# Swaps in a minibinder against a fungal peptidylprolyl isomerase

A phenylalanine, set in a loop rich in glycine and proline, is the landmark of this site on a fungal peptidylprolyl isomerase. Facing it is a minibinder of 65 residues. All structures and binding changes described here come from computer prediction of each variant's interface, and none is measured.

Target: MGVTKQILKPGNGVDSPKKGDEVAMHYTGWLYNPNQPENKGDKFDSSHDRGQPLRSAIGMGRLIRGWDEGVPQMTVGEEALLTITGDYAYGERGFPGLIPPNATLLFHVQLVAINGKTA

Starting binder: NKHKEKPKVPLKGGSKEMIEFVKKMDKLDDEIEEKLKNVDELGMGIFDLYLEYERRVDEINKQFQ

The two are predicted to dock like this:
């Protein structure tokens, strides 16, 4: 309903992030486009292009709502596809220069670590 | 504070208030786009920049309530 998660590679099945934990995430984000293969429109960001994972507190409003709600459902080592509606992402205003208004987003995500602990 | 919904347009004033609001939002959007080009050099991720954008949008909306 705002974020849906499809597991691509299972994690360890036991270690999920709690509110306030620091997660390390690799990701690639695309604009959702159902007229493109795998619904992948324009790529707008990737941690892989920066050569290191994103590190941030989860569940604290530092990330888009779709991540704050979707990533705690993952376990360490999991790879997933998150489909995130605009109201759980950047909303009606979008993100100038990057995300148009009301855009649904598609993220391939990998939960690398929680508080420095890997799988 | 769950009563802080962002208005889409100014709630008061005439066309002069609307013009001022649009100018402030356009200037903010331009600043954010420029920062986005240099996000790695700024030491900020795109998520941190978005938090800044949201805060500043909220400030402008409050000016025009």
């Amino acid at each position: 309903m705002g974020v849906t998660k499809q597991i691509l590679k299972p994690g360890n099945g036991v270690d999920s992030p709690k509110k306030g934990d620091e997660v390390a995430m690799h990701y690639t984000g695309w604009l959702y486009n159902p007229n493109q293969p795998e619904n992948k429109g324009d790529k707008f960001d990737s941690s892989h292009d920066r050569g290191q994972p994103l590190r941030s507190a989860i569940g604290m409003g530092r990330l888009i709502r779709g991540w704050d709600e979707g990533v705690p459902q993952m376990t360490v080592g999991e790879e997933a596809l998150l489909t995130i509606t605009g109201d759980y992402a950047y909303g009606e205003r979008g993100f100038p220069g990057l995300i148009p208004p009301n855009a649904t987003l598609l993220f391939h995500v990998q939960l690398v670590a929680i508080n420095g602990k890997t799988a | 504070n769950k009563h802080k919904e962002k208005p889409k347009v100014p709630l008061k004033g005439g066309s002069k208030e609307m013009i001022e609001f649009v100018k402030k939002m356009d200037k903010l959007d331009d600043e954010i786009e420029e920062k986005l080009k240099n996000v790695d050099e700024l030491g900020m991720g795109i998520f941190d920049l978005y938090l800044e954008y949201e805060r500043r949008v909220d400030e402008i909306n409050k000016q025009f309530q």

That phenylalanine is target F95, and binder residues I32, L36, L49 and Y50 gather around it. Nearby, target Y27, L54, L63, I64 and W67 form a hydrophobic pocket, while R50, R62 and R93 bring positive charge to the site. Every swap is made in the binder, and each variant is compared with the working design, meaning the best so far.

## 1. F47Y

F47Y reduces predicted binding. The original phenylalanine, on helix 2, sits in the pocket against target Y27, L54, L63, I64 and W67. The variant cannot be placed reliably, but a plausible cost is burying tyrosine's hydroxyl among mostly nonpolar side chains.

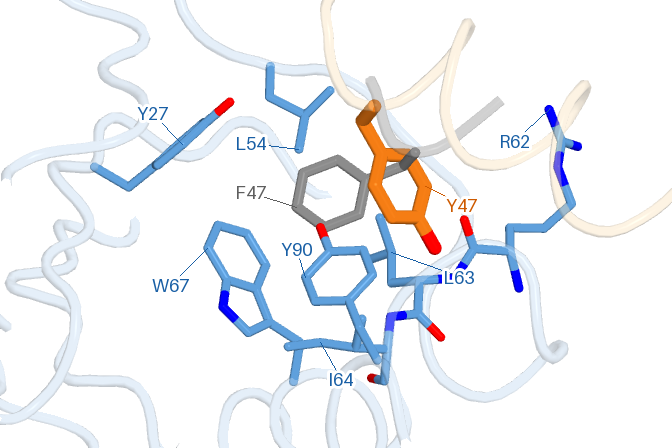
F47Y, with the old side chain in gray, the new one in orange, and target residues including Y27, L54 and W67 in blue. Dashes in these pictures mark polar contacts in a single prediction; the text counts only contacts that most of the models share.

## 2. D40N, F47Y and D48N

Together, D40N, F47Y and D48N are computed to be unfavorable. Binder D40 on helix 1 meets target R50, and D48 on helix 2 grazes target R62, so the amides remove negative charge beside arginines. The new arrangement is uncertain, and because F47Y is unfavorable alone, the role of those charges stays open.

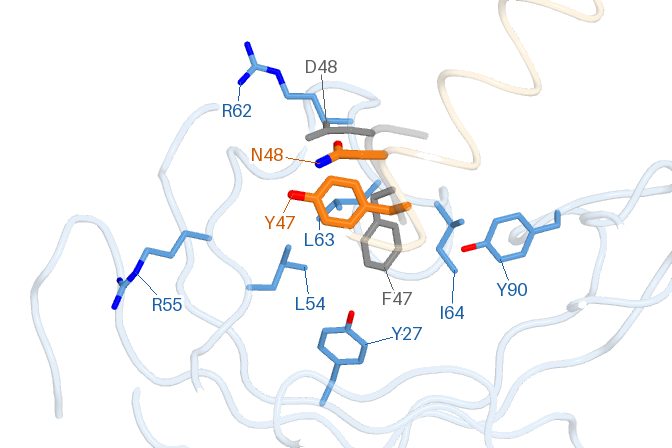
F47Y and D48N, with target residues including Y27, L54 and R62.

## 3. D29E, E33N and Y50K

Predicted binding falls sharply with D29E, E33N and Y50K. On helix 1, D29 and E33 rest against target P96, with E33 also reaching G97. On helix 2, Y50 lies against target Y90 and F95 and hydrogen-bonds to the Y90 backbone. No dependable pose emerges for the variant. Trading that ring for a flexible, charged lysine is a likely cost, though the swaps are not separated.

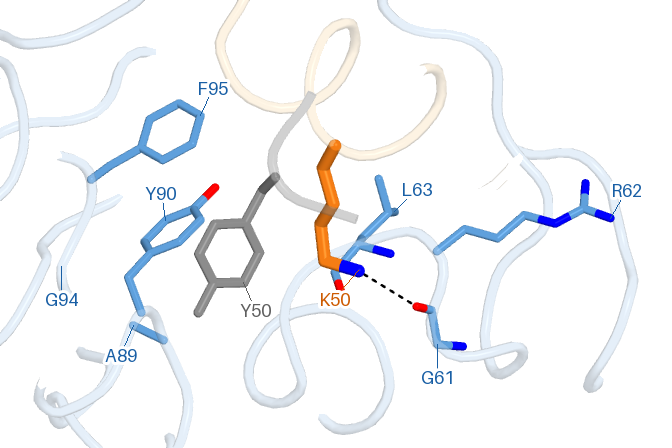
Y50K, with target residues including Y90, G94 and F95.

## 4. K8I

With K8I, predicted binding is reduced. The lysine, in the binder's opening loop, only brushes target E92, and the isoleucine variant has no trustworthy placement. A weak charge attraction may be lost, but so marginal a contact explains little.

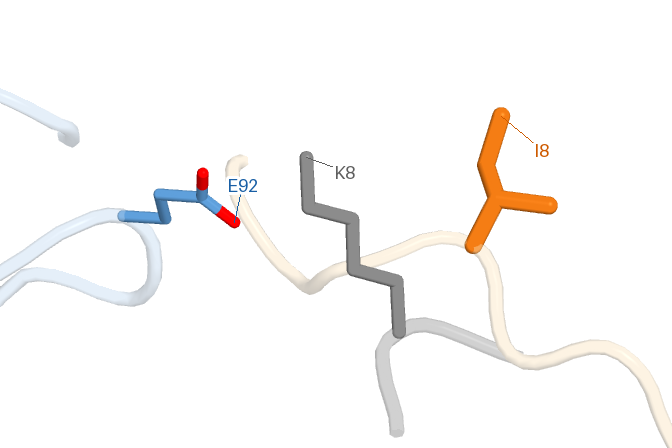
K8I near target E92, with the variant laid onto the earlier design's pose.

## 5. I46V

The swap I46V is computed to be unfavorable. At the start of helix 2, the isoleucine touches target D45 and L98. Valine keeps the branching but is one carbon smaller and may fill this space less well, although its own contacts are unresolved.

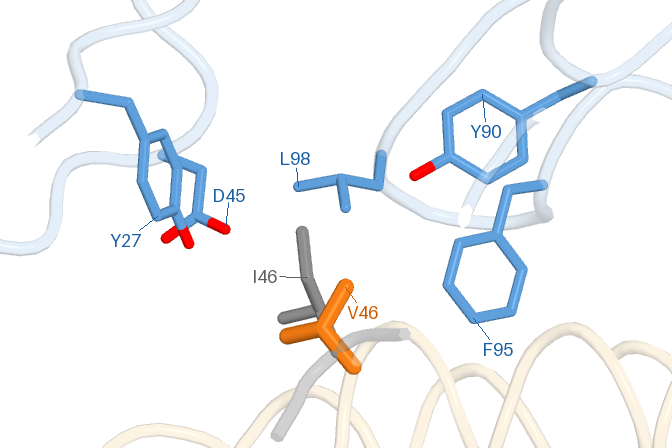
I46V, with target residues including D45, F95 and L98.

## 6. F47M and L49K

Combining F47M with L49K greatly reduces predicted binding. The first removes the ring from the pocket, and the second puts a charge where helix 2 meets target F95. Either could disrupt hydrophobic packing, and the prediction settles on no clear arrangement.

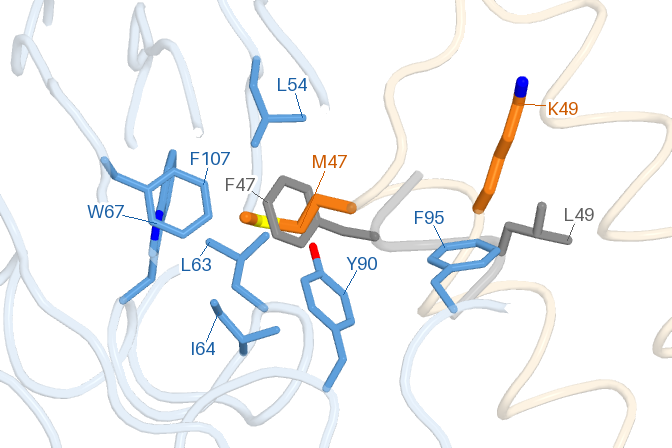
F47M and L49K, with target residues including L54, W67 and F95.

## 7. L36T

L36T leaves predicted binding essentially unchanged. On helix 1, leucine contacts target F95, G97 and L98, and threonine keeps F95 and L98. Elsewhere, binder I46 gains target Y90 and I99, binder Y53 gains F95, and binder V57 loses R93. These adjustments may offset the smaller, more polar side chain. The working design keeps leucine.

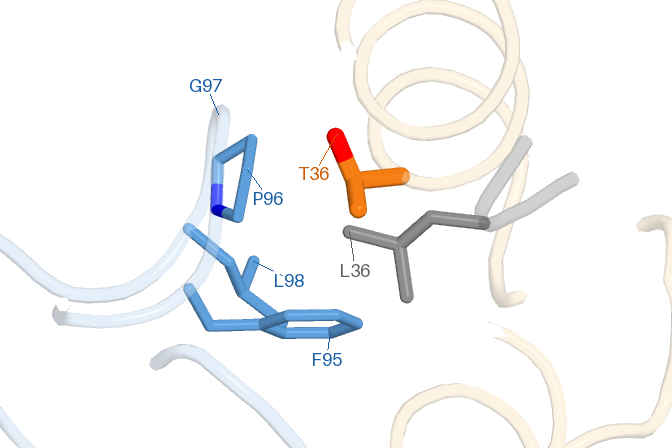
L36T beside target F95, P96, G97 and L98.

## 8. F47L

F47L is computed to be strongly unfavorable. Leucine is hydrophobic but lacks the broad, flat ring that meets target Y27 and W67, and the variant finds no reliable fit. Taken with F47Y, this suggests that the pocket favors a side chain both aromatic and nonpolar.

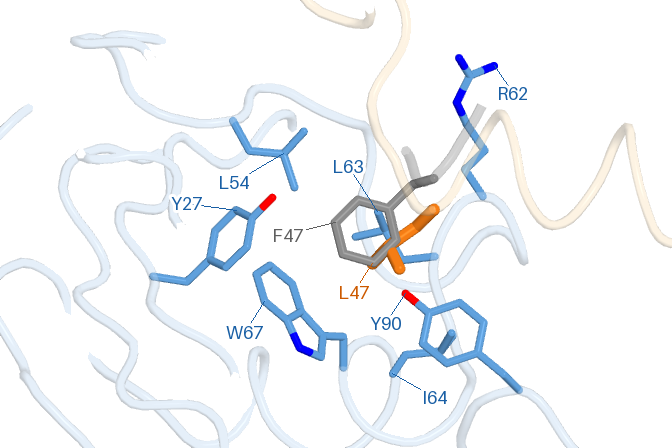
F47L among target residues including Y27, L63 and W67.

## 9. H3Y, E41K and V57I

Predicted binding improves with H3Y, E41K and V57I, and all three enter the working design. Position 3 in the opening loop and position 41 on helix 1 make no lasting target contact before or after. On helix 2, I57 lies against target R93 as valine did. Its extra carbon might cover the arginine's aliphatic stem better, but the contacts do not show which swap matters.

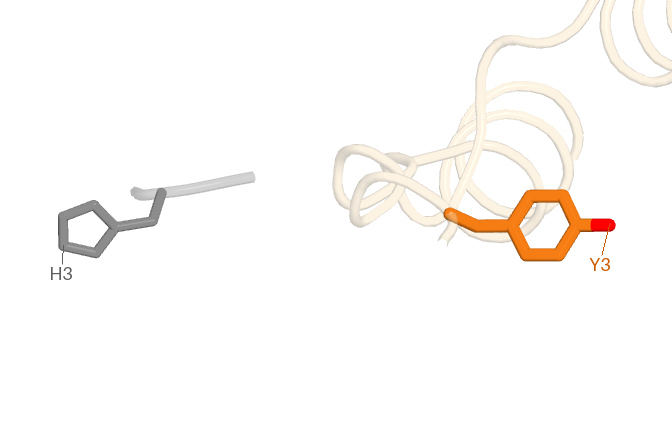
H3Y, with the old binder laid onto the new pose and no target residue close enough to draw.

## 10. G45T

G45T greatly improves predicted binding and is carried forward. The glycine, in the loop just before helix 2, has no stable contact with the target, whereas threonine reaches target L54 at the pocket. Binder F47 meanwhile loses its contact with target I64. The gain plausibly comes from the added packing, and perhaps from a stiffer loop beside I46 and F47, since threonine restricts the backbone more than glycine does.

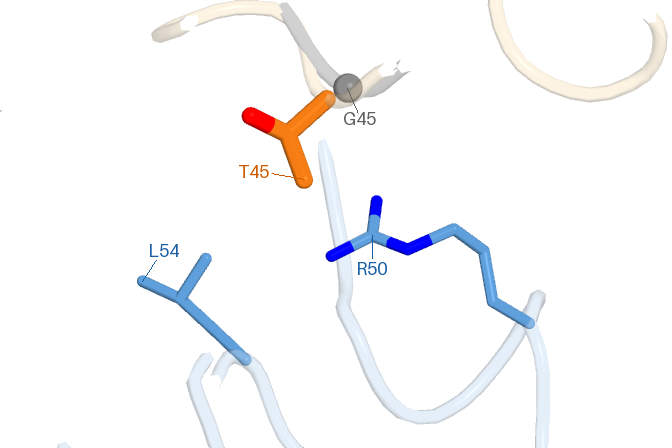
G45T beside target R50 and L54.

## 11. Y3M, I46H and Y50G

The set Y3M, I46H and Y50G is computed to be highly unfavorable. In the working design, Y3 has no settled contact, I46 nestles against target F44, D45, F95 and L98, and Y50 meets target Y90 and F95. The variant's placement is uncertain. Histidine brings polarity to a largely hydrophobic patch and glycine removes a whole side chain, so both are plausible causes.

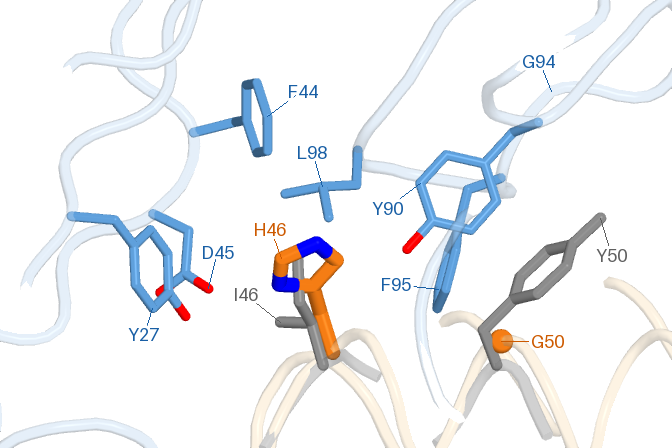
I46H and Y50G, with target residues including F44, Y90, F95 and L98.

## 12. N38H

Predicted binding stays about the same with N38H. Neither side chain at this helix 1 position engages the target consistently, which fits the neutral result. The working design retains asparagine.

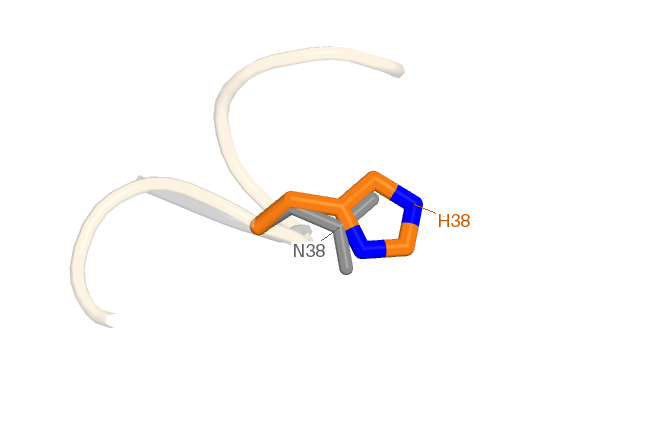
N38H, with no target residue near enough to draw.

## 13. K8S, F47M and L51E

K8S, F47M and L51E together bring a large reduction in predicted binding. Position 8 has no persistent contact either way. M47 still reaches target Y27, L54 and W67 but loses L63. On helix 2, L51 leans on target R62, whereas glutamate only skims it despite the complementary charge.

Binder T45 gains target R50 and binder Y53 gains F95, while binder I32 loses P96 and binder I46 loses F44. Poorer pocket filling would fit the other swaps at position 47, though L51E may share the cost.

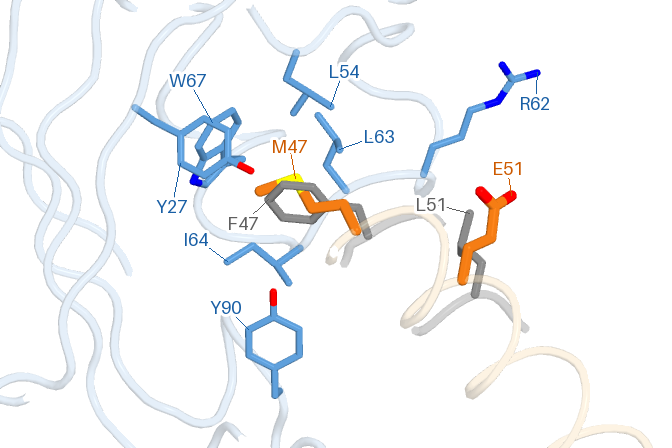
F47M and L51E, with target residues including Y27, R62, L63 and W67.

## 14. G13E and K35E

The pair G13E and K35E is computed to be favorable, and both join the working design. Neither position 13 in the opening loop nor position 35 on helix 1 holds a target contact, before or after. The differences appear elsewhere: binder Y3 settles against target E92 and R93, binder E5 forms a salt bridge with R93, and binder I32 loses target P96. Added negative charge may suit this arginine-bearing site or reposition the loop, but neither swap is tested alone.

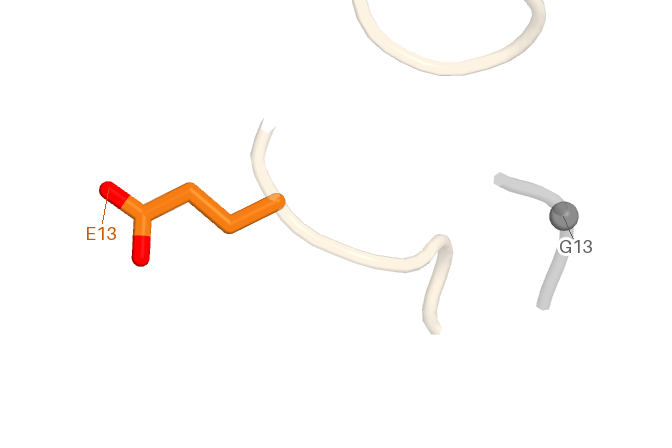
G13E, with the old binder laid onto the new pose and no target residue within drawing range.

## 15. Y3F

Y3F makes no appreciable difference to predicted binding. Phenylalanine keeps tyrosine's contacts with target E92 and R93, suggesting that the hydroxyl adds little here. Tyrosine stays in the working design.

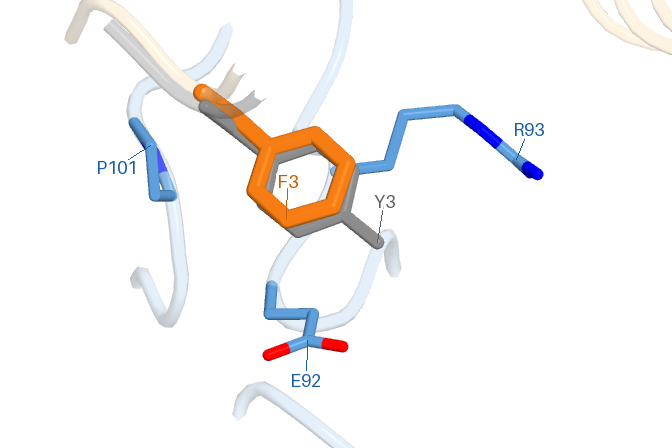
Y3F beside target E92, R93 and P101.

## 16. N61D

Predicted binding is reduced by N61D. Neither residue, late in helix 2, makes a sustained target contact, but binder Y3 loses touch with target E92. The effect seems indirect and is not well explained by the contacts. Extra negative charge evidently does not help everywhere.

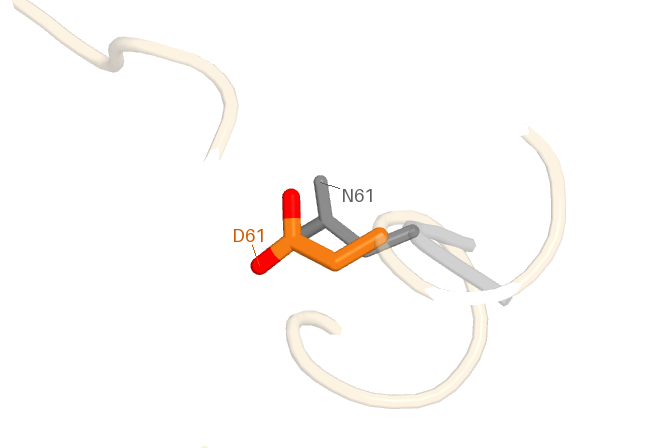
N61D, with no target residue close enough to show.

## 17. E33F, L51Q and E54D

The variant with E33F, L51Q and E54D is computed to be unfavorable. F33 keeps the glutamate's contact with target G97 but loses P96, and Q51 still meets target R62. On helix 2, D54 forms a salt bridge with target R93, which E54 scarcely reached. That bridge may be outweighed by a poorer fit at P96 or by the loss of leucine's nonpolar surface.

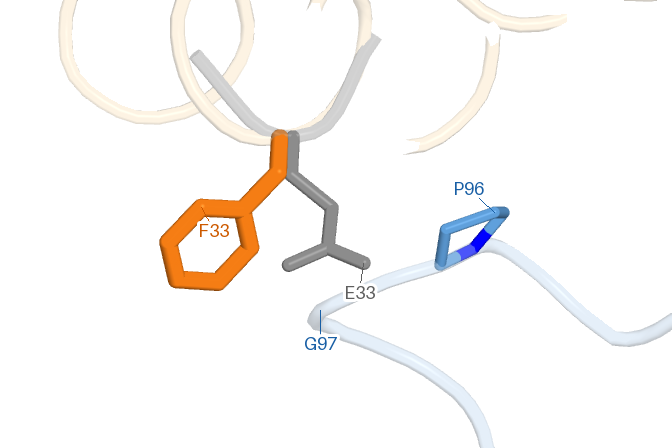
E33F beside target P96 and G97.

## 18. Y3M and Y50L

Y3M with Y50L reduces predicted binding steeply. M3 gives up the tyrosine's contacts with target E92 and R93. L50 still touches target Y90 and F95 but lacks the hydrogen bonds that Y50 now makes to R93 and the G94 backbone.

Around them, binder I32 gains target P96, Y53 gains target F95, and E33 hydrogen-bonds to the target G97 backbone, while binder L36 loses G97 and binder I46 loses F95. The missing Y50 hydrogen bonds are a reasonable explanation, though the released loop may also matter.

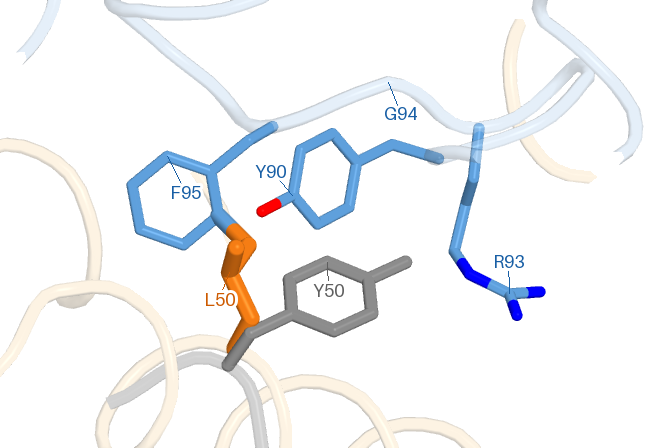
Y50L beside target Y90, R93, G94 and F95.

## The final design and what the target wants

The best design overall is variant 14, which carries H3Y, G13E, K35E, E41K, G45T and V57I. Its interface is modelled with confidence, and its predicted binding is greatly improved over the start.

Final binder: NKYKEKPKVPLKEGSKEMIEFVKKMDKLDDEIEEELKNVDKLGMTIFDLYLEYERRIDEINKQFQ

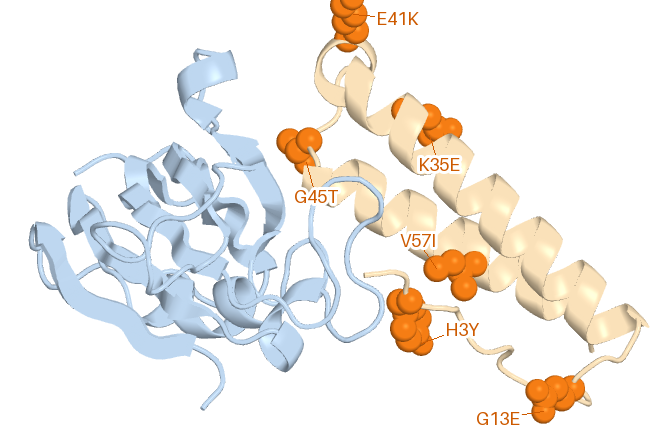
The whole final complex, with the target in pale blue, the binder in pale orange, and side chains that differ from the start as orange spheres.

The predictions favor an interface centered on binder positions 45 to 50. Single swaps give the clearest evidence: phenylalanine at 47 for the pocket of target Y27, L54, L63 and W67, threonine over glycine at 45 against target L54, and isoleucine over valine at 46 beside target D45 and L98. Tyrosine at 50 offers both a ring for target Y90 and F95 and hydrogen bonds to that loop. Every variant replacing it fares far worse, although each carries other swaps.

Around this core, the favored design holds target F95 with nonpolar I32, L36 and L49, and threonine is tolerated at 36. It meets the target's arginines with both packing and charge: binder L51 and D48 at R62, and binder Y3, Y53, I57 and E5 at R93. Either tyrosine or phenylalanine serves at position 3.

The predictions argue against tyrosine or leucine at 47 and, from combined swaps only, against methionine there or polar replacements at 46, 49 and 51. They also disfavor K8I and N61D, so positions with little or no target contact should not be assumed free to change.